# Interface replacements in a minibinder against a COQ10 START domain protein

The target was the coenzyme Q-binding protein COQ10 START domain-containing protein from Chloroflexota.

Target sequence: MIDSTLTIHVDAPPERVFALVADVEQWPRHLPHYRWVRRLRAEGARRTLEMAAWRGLPGLRGRGYPVRWTAVVEPDPAAKVLRFTHIGGPTTGMAVEWRISADGHGAWVTLRHRFRARLPLLAPLYEWVVEHMFIEHIAGRTLRAFKRLAEAAGAEGGP

Starting binder sequence: QSEEDESEEDVAKDFLKAVFKDSGKKRTYTVDDDGFPSIDDYFSKASSGGSSETKEKYRKLAYILFFIFMPIFNDDDDDDDFEILLELLQ

Here is the predicted structure of the unmutated complex.
Amino acid sequence: MIDSTLTIHVDAPPERVFALVADVEQWPRHLPHYRWVRRLRAEGARRTLEMAAWRGLPGLRGRGYPVRWTAVVEPDPAAKVLRFTHIGGPTTGMAVEWRISADGHGAWVTLRHRFRARLPLLAPLYEWVVEHMFIEHIAGRTLRAFKRLAEAAGAEGGP
Amino acid sequence: QSEEDESEEDVAKDFLKAVFKDSGKKRTYTVDDDGFPSIDDYFSKASSGGSSETKEKYRKLAYILFFIFMPIFNDDDDDDDFEILLELLQ
Repeated sequence: MIDSTLTIHVDAPPERVFALVADVEQWPRHLPHYRWVRRLRAEGARRTLEMAAWRGLPGLRGRGYPVRWTAVVEPDPAAKVLRFTHIGGPTTGMAVEWRISADGHGAWVTLRHRFRARLPLLAPLYEWVVEHMFIEHIAGRTLRAFKRLAEAAGAEGGP
Repeated sequence: QSEEDESEEDVAKDFLKAVFKDSGKKRTYTVDDDGFPSIDDYFSKASSGGSSETKEKYRKLAYILFFIFMPIFNDDDDDDDFEILLELLQ
């Protein structure tokens, strides 16, 4: 079973960070490694999205290995939590939780992935690939990109 | 890739042992401007004392393992996956 947590500190108000992260359909405009996000269904704030990204590869600058999945996305603005449940693609059953918490003037962003492969004998191999070749690469790039985006938007001249 | 009869089978067995030893571990990483965990960093921690040559062999094995599993649910062109893998192994 995968239980992986990545954290990053963002020197911007938690409300600003959450607003950027929660607008998932706009991720391709902000994140160069996201190819597209397509809404398949909307039920209030709950979204079912098809998401596609590049897993970067040596020698394929600006592109990479194409990956695609379908997720149900559920925001909790009061808690500053954003949840994804993968319902299609190679990581079906994955649970993803974004949590933004205050740290003085700034914020901690915590990104947790949980996943269990259904392959009893091959599960450790599959889970290893998902964690180290898929999650770490894509989620790490996503966190750094949102840090830069949120801090650049906060490059106001003040207080 | 050893010319001294250190079998590639032994390298692959050591790689698989590291993968299975990794299984089930709960992990927390702090991502910062200096970097984040990569496949190279992973093998440095999991196999202390590993040489640059050993790390490169493990990296190639990791990409082979990746391409075995990821195309199962990807609707992209299957022939492209194989060509991409061949480029990564060079």

All structures and outcomes were computed rather than measured, with each effect judged by comparing predicted interfaces.

## F15T

F15T, in the binder's first helix, came out far behind the starting design in the prediction. Phe15 had rested against the target's Trp128, whereas the mutant could not be placed reliably on the target. Threonine was probably too small and polar to stand in for a phenyl ring there. The starting design remained the parent.

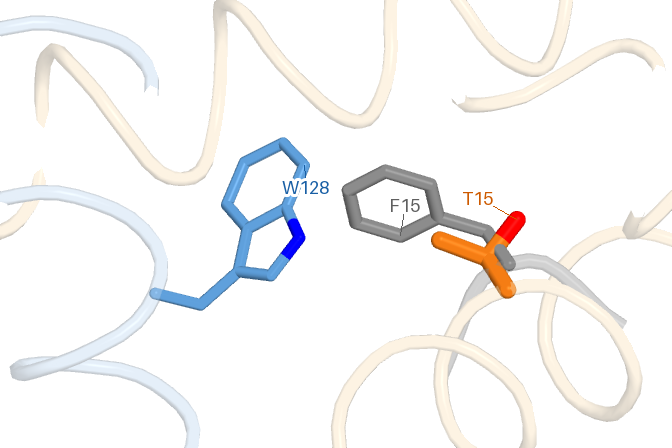
F15T beside target Trp128, with the old side chain gray, the new one orange and the target blue. Each close-up shows one of several predicted models, with close polar atoms joined by dashes; the text follows the consensus of the predictions, so the two can differ.

## Y42F+D77N+D80L

Y42F+D77N+D80L came out ahead in the prediction and became the parent. In the binder's second helix, Phe42 still lay against target Trp128 but gave up the tyrosine's hydrogen bond to it and its contact with His132. In a binder loop, Asn77 and Leu80 reached target Pro66, which neither aspartate had held, and binder Asp76 gained a salt bridge to target Arg68. Removing charge from this acidic loop may have helped it settle, although no replacement was tested alone.

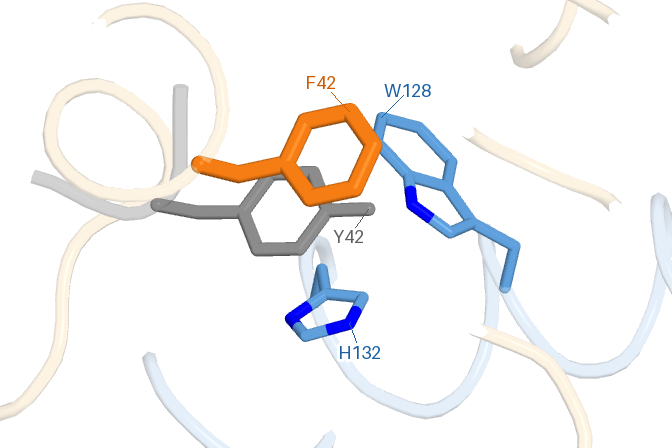
Y42F with target Trp128 and His132.

## D75P

The loop replacement D75P finished about level with the parent and was not kept. Binder Asp75 had only grazed target Arg68 in this parent, and proline made no lasting contact. With the neighbouring Asp76 supplying the salt bridge, position 75 probably had little to lose.

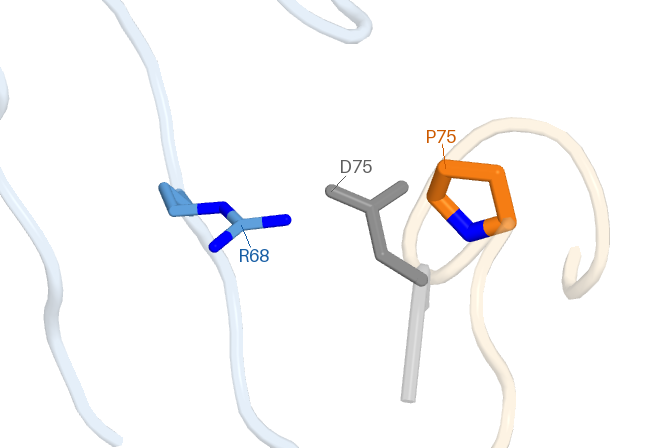
D75P near target Arg68.

## A62G

A62G, in the third helix, left the prediction essentially unchanged, and the parent stayed. Removing the methyl group reduced the contact with target Trp128 to a light touch, while binder Ser23 picked up target Pro124. The methyl appeared dispensable.

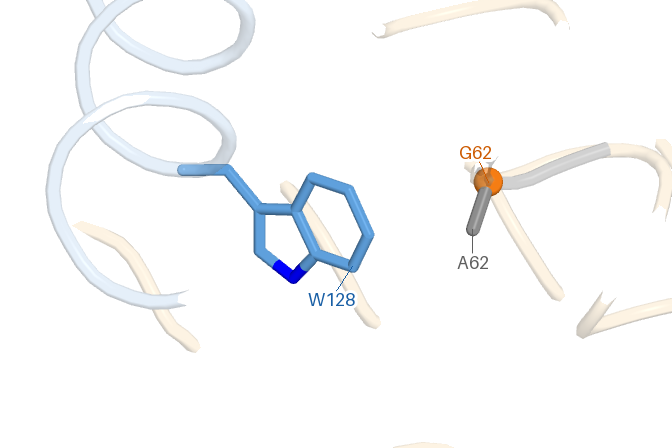
A62G next to target Trp128.

## F20K+A62G+Y63E

The mutant F20K+A62G+Y63E roughly tied with the parent and was set aside. Lys20, in the binder's first helix, lost the phenylalanine's hold on target Pro124 and Leu125, and Gly62 only brushed the target. Binder Glu63 left target Leu57 but kept Met133, reached Pro58 and formed a salt bridge with Arg55. The new charge pair may have offset the lost hydrophobic contact.

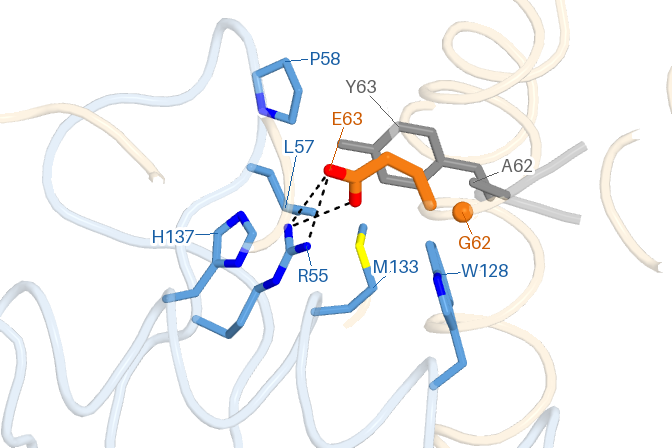
Y63E and A62G among target Arg55, Leu57, Pro58, Trp128, Met133 and His137.

## L16N+L65I+F67W

L16N+L65I+F67W fell far behind in the prediction and was dropped. In the parent, Leu16 of the first helix had skimmed target Leu125. In the third helix, Leu65 had covered target Leu125, Trp128 and Val129, and Phe67 had met target Tyr65. The mutant had no dependable binding geometry, so its contacts could not reveal the cause. A polar asparagine, a β-branched isoleucine or a bulky tryptophan could each have disturbed these helices.

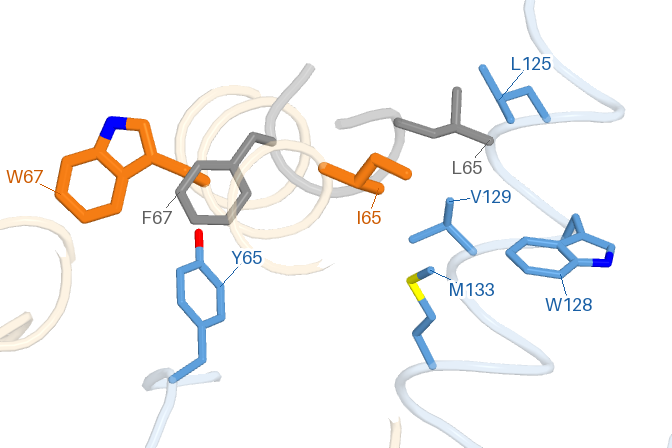
L65I and F67W with target Tyr65, Leu125, Trp128, Val129 and Met133.

## F67Y

With F67Y the prediction was about even, and the parent was retained. The tyrosine made only glancing contact with target Tyr65, where phenylalanine had sat closely. Elsewhere, binder Asp22 and Ser23 gained hydrogen bonds to target Trp128 and the Pro124 backbone, respectively. Either these compensated or the ring contact mattered little.

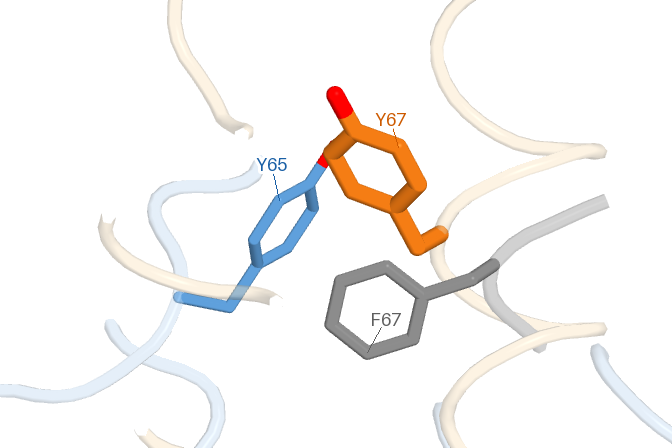
F67Y beside target Tyr65.

## V19K

V19K, in the first helix, landed far behind the parent in the prediction and was discarded. Valine had fitted against target Leu125 and Trp128, and lysine kept only Trp128. Nearby, binder Asp22 lost its contact with Trp128 and its hydrogen bond to target His132. A charged side chain is costly to bury, and here it probably unsettled the helix on this hydrophobic patch.

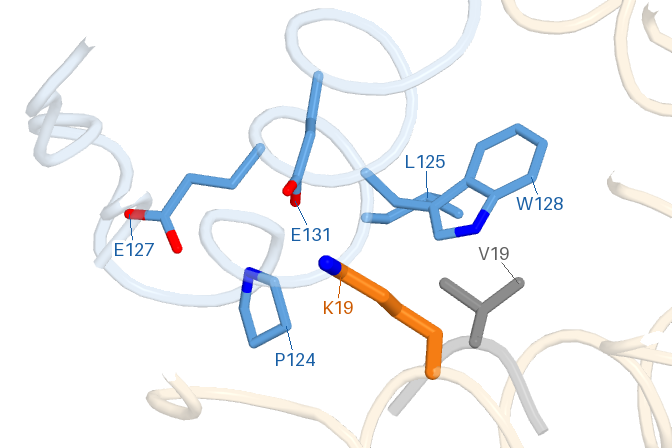
V19K facing target Pro124, Leu125, Glu127, Trp128 and Glu131.

## F15Y+K26H+I72L

The prediction put F15Y+K26H+I72L far behind, so the parent stood. Binder Tyr15 still lay on target Trp128, His26 in the following loop added hydrogen bonds to target Asp3, and Leu72 in the third helix reached target Tyr126. These contacts did not explain the loss. Position 15 might tolerate a hydroxyl poorly, which would fit F15T as well, but the tyrosine was not tested alone.

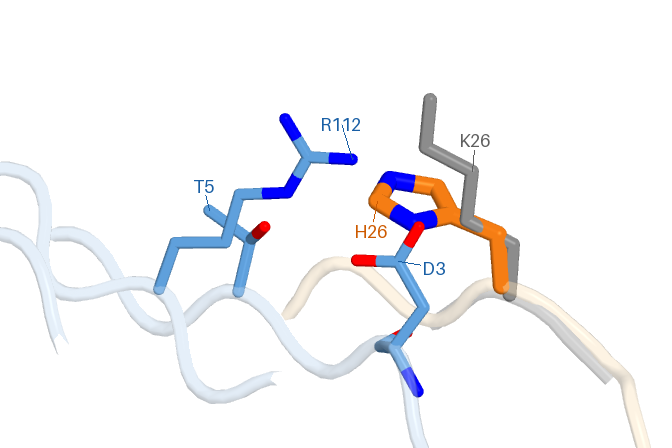
K26H with target Asp3, Thr5 and Arg112.

## E87W

E87W, in the fourth helix, came out roughly level and was not adopted. Glutamate had hardly reached target Pro58 and Gly59, while tryptophan leaned on Leu57 and Pro58 and hydrogen-bonded to the Pro58 backbone. Binder Ile84 lost its own contact with Leu57, so the large ring may have merely exchanged one contact for another.

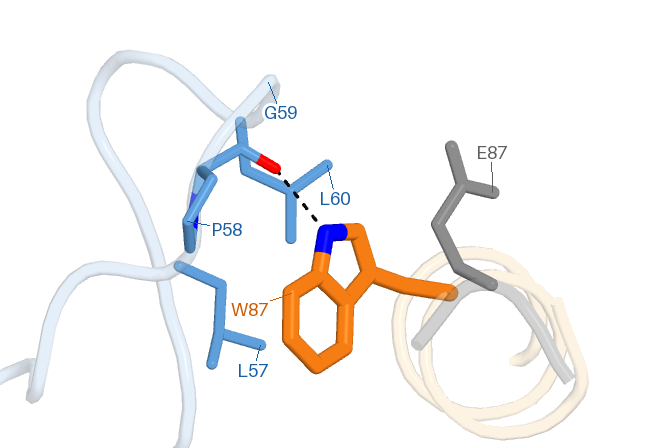
E87W along target Leu57, Pro58, Gly59 and Leu60.

## K26R+F69H+I84V

K26R+F69H+I84V ended far behind in the prediction and went no further. Binder Arg26 gained a salt bridge to target Asp3, though it remained near the like-charged Arg112. In the third helix, His69 kept target Leu125, Tyr126 and Val129 but lost Leu122. In the fourth, the shorter Val84 kept target Leu60 but lost Leu57 and Tyr65. Thinner hydrophobic cover at either site plausibly outweighed the salt bridge.

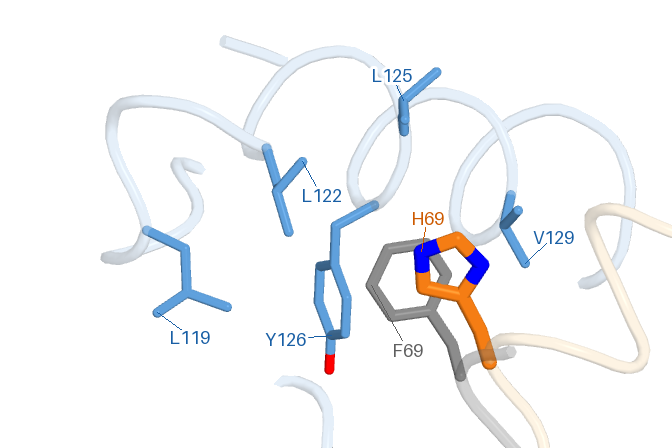
F69H among target Leu119, Leu122, Leu125, Tyr126 and Val129.

## F36V+F67R+L80I

F36V+F67R+L80I ran about even with the parent, which was kept. In a binder loop, Phe36 had spanned target Glu136, His137, Gly140, Arg141 and Arg144, of which valine retained Gly140 and Arg144. Binder Arg67 let go of target Tyr65, and Ile80 held target Pro66 as leucine had. Neither phenylalanine seemed essential, despite the surface they covered.

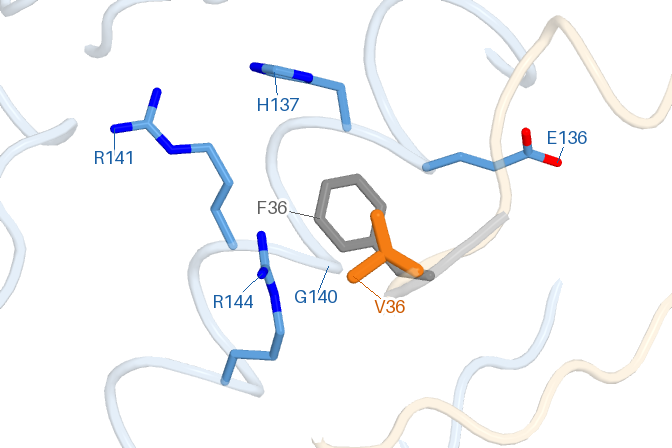
F36V with target Glu136, His137, Gly140, Arg141 and Arg144.

## I72V

I72V made no real difference to the prediction and was not carried forward. Neither side chain at this third-helix position engaged the target consistently, which probably explained the indifference to a small trim.

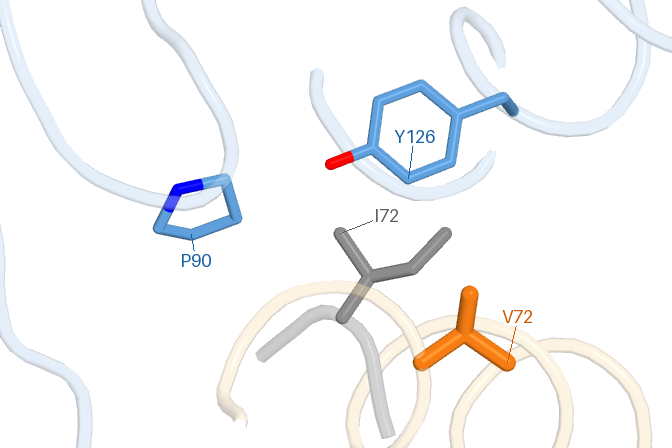
I72V near target Pro90 and Tyr126.

## D76F

The mutant D76F was about on a par with the parent and did not displace it. The loop aspartate's salt bridge to target Arg68 gave way to a backbone hydrogen bond, and the new ring settled on target Gly89 and Pro90. This looked like an even trade of a charge pair for nonpolar contact.

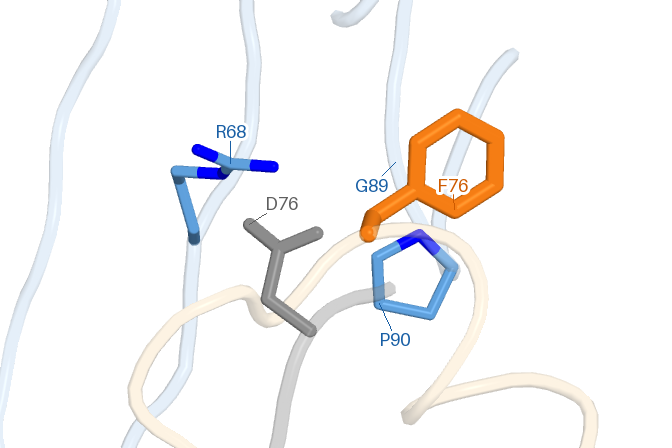
D76F with target Arg68, Gly89 and Pro90, the old binder overlaid on the new pose.

## R27K+Y29I+D75G

R27K+Y29I+D75G drew roughly level in the prediction, leaving the parent in place. In the binder's strand, Lys27 and Ile29 preserved the backbone hydrogen bonds to target Asp3, Thr5 and Thr7. Lys27 also kept the salt bridge to target Glu131, Ile29 touched target Glu136, and loop residue Gly75 made no stable contact. Strand pairing relies on main-chain atoms, which likely made these side chains exchangeable.

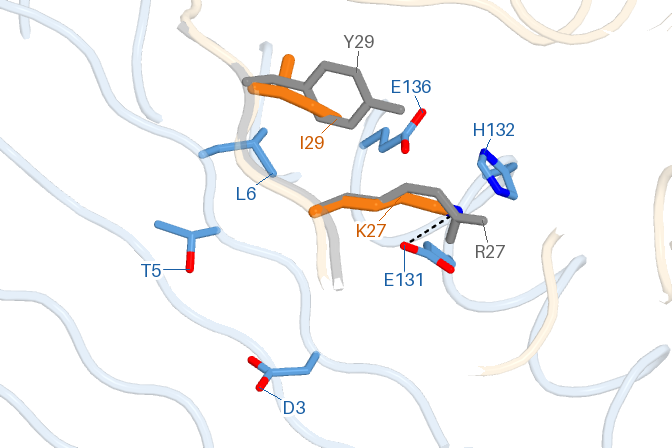
R27K and Y29I with target Asp3, Thr5, Leu6, Glu131, His132 and Glu136.

## F36D

F36D came out neither ahead nor behind and was not retained. In place of the ring's broad contact with the target helix, aspartate formed a salt bridge with target Arg55 and a hydrogen bond with His137. Binder Asp76 meanwhile lost its pairing with target Arg68. The largely polar surroundings may explain why position 36 accepted aromatic, aliphatic and acidic residues.

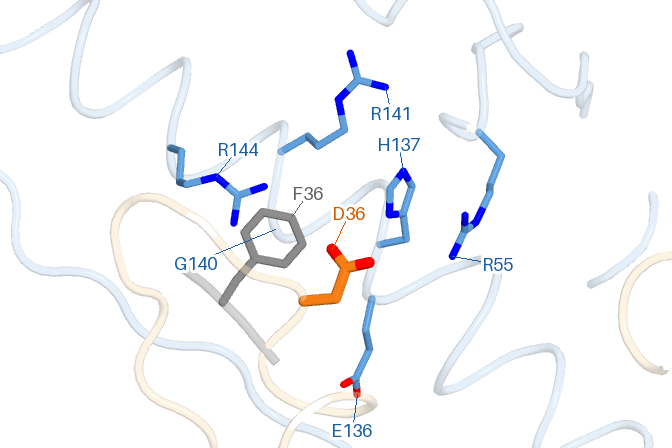
F36D among target Arg55, Glu136, His137, Gly140, Arg141 and Arg144.

## D22E+F66Y+F69I

In the prediction, D22E+F66Y+F69I finished far behind, and the parent was unchanged. Glu22, in the first helix, lost the aspartate's contacts with target Trp128 and His132. In the third helix, Tyr66 kept target Val129 and Met133 but exchanged Tyr65 and Phe134 for Arg55 and Leu57. Binder Ile69 held only target Val129, giving up Leu122, Leu125 and Tyr126. Both mutants lacking Phe69 had thus fared badly, suggesting that its ring mattered, though each carried other replacements.

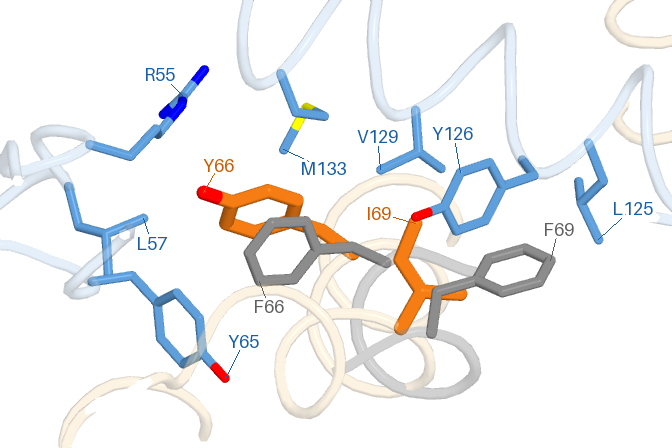
F66Y and F69I with target Arg55, Leu57, Tyr65, Leu125, Tyr126, Val129 and Met133.

## S38M

S38M, in the second helix, came out ahead of the parent in the prediction and was kept. Serine had made no persistent contact, whereas methionine lay across target Glu131, His132 and Glu136. Binder Met38 and Ile39 also gained backbone hydrogen bonds to Glu136. The long, flexible side chain probably suited the histidine ring and the glutamates' nonpolar stems. That apparently outweighed the loss of binder Asp22's hydrogen bond to His132 and of binder Phe36's contacts with target Gly140 and Arg141.

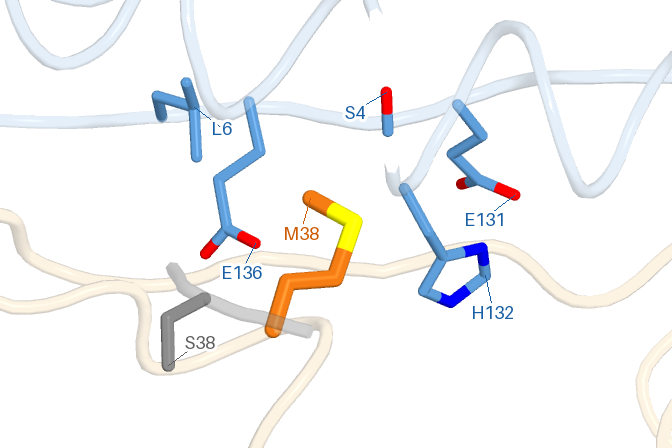
S38M with target Ser4, Leu6, Glu131, His132 and Glu136, the old binder overlaid on the new pose.

## Final design: S38M+Y42F+D77N+D80L

The best design overall combined Y42F+D77N+D80L with S38M. It came out far ahead of the start in the prediction, with a confidently modelled interface.

Final binder sequence: QSEEDESEEDVAKDFLKAVFKDSGKKRTYTVDDDGFPMIDDFFSKASSGGSSETKEKYRKLAYILFFIFMPIFNDDNDDLDFEILLELLQ

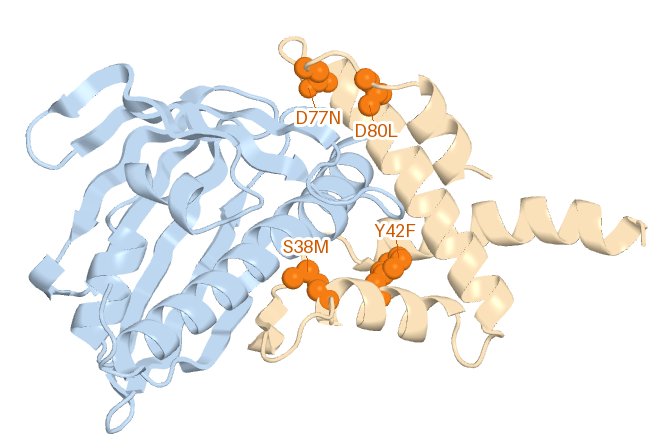
The whole final complex, with the target pale blue, the binder pale orange and side chains that differ from the start as orange spheres.

## What the predictions favored

The predictions favored hydrophobic cover of the target's helical surface from Leu122 to Met133, especially around Leu125 and Trp128. Binder Phe15, Val19, Phe42, Leu65, Phe66 and Phe69 supplied much of it. Single replacements supported a phenyl ring at position 15 and a compact nonpolar residue at 19. The case for leucine at 65 and phenylalanine at 66 and 69 rested on combined mutants and was less certain.

Around this core, the favored design paired binder residues 27 to 31 with the target strand from Asp3 to Thr7, with a positive side chain at 27 facing target Glu131. Both gains involved recruiting idle binder positions: methionine at 38, and uncharged residues at 77 and 80, which arrived together with Phe42.

Binder positions 36, 62, 75, 76 and 87 tolerated change without benefit, so an added contact was no guarantee of progress. The replacements to avoid, by these predictions, were small polar or charged residues at 15 and 19 and, more tentatively, any that reduced the hydrophobic reach of Phe69.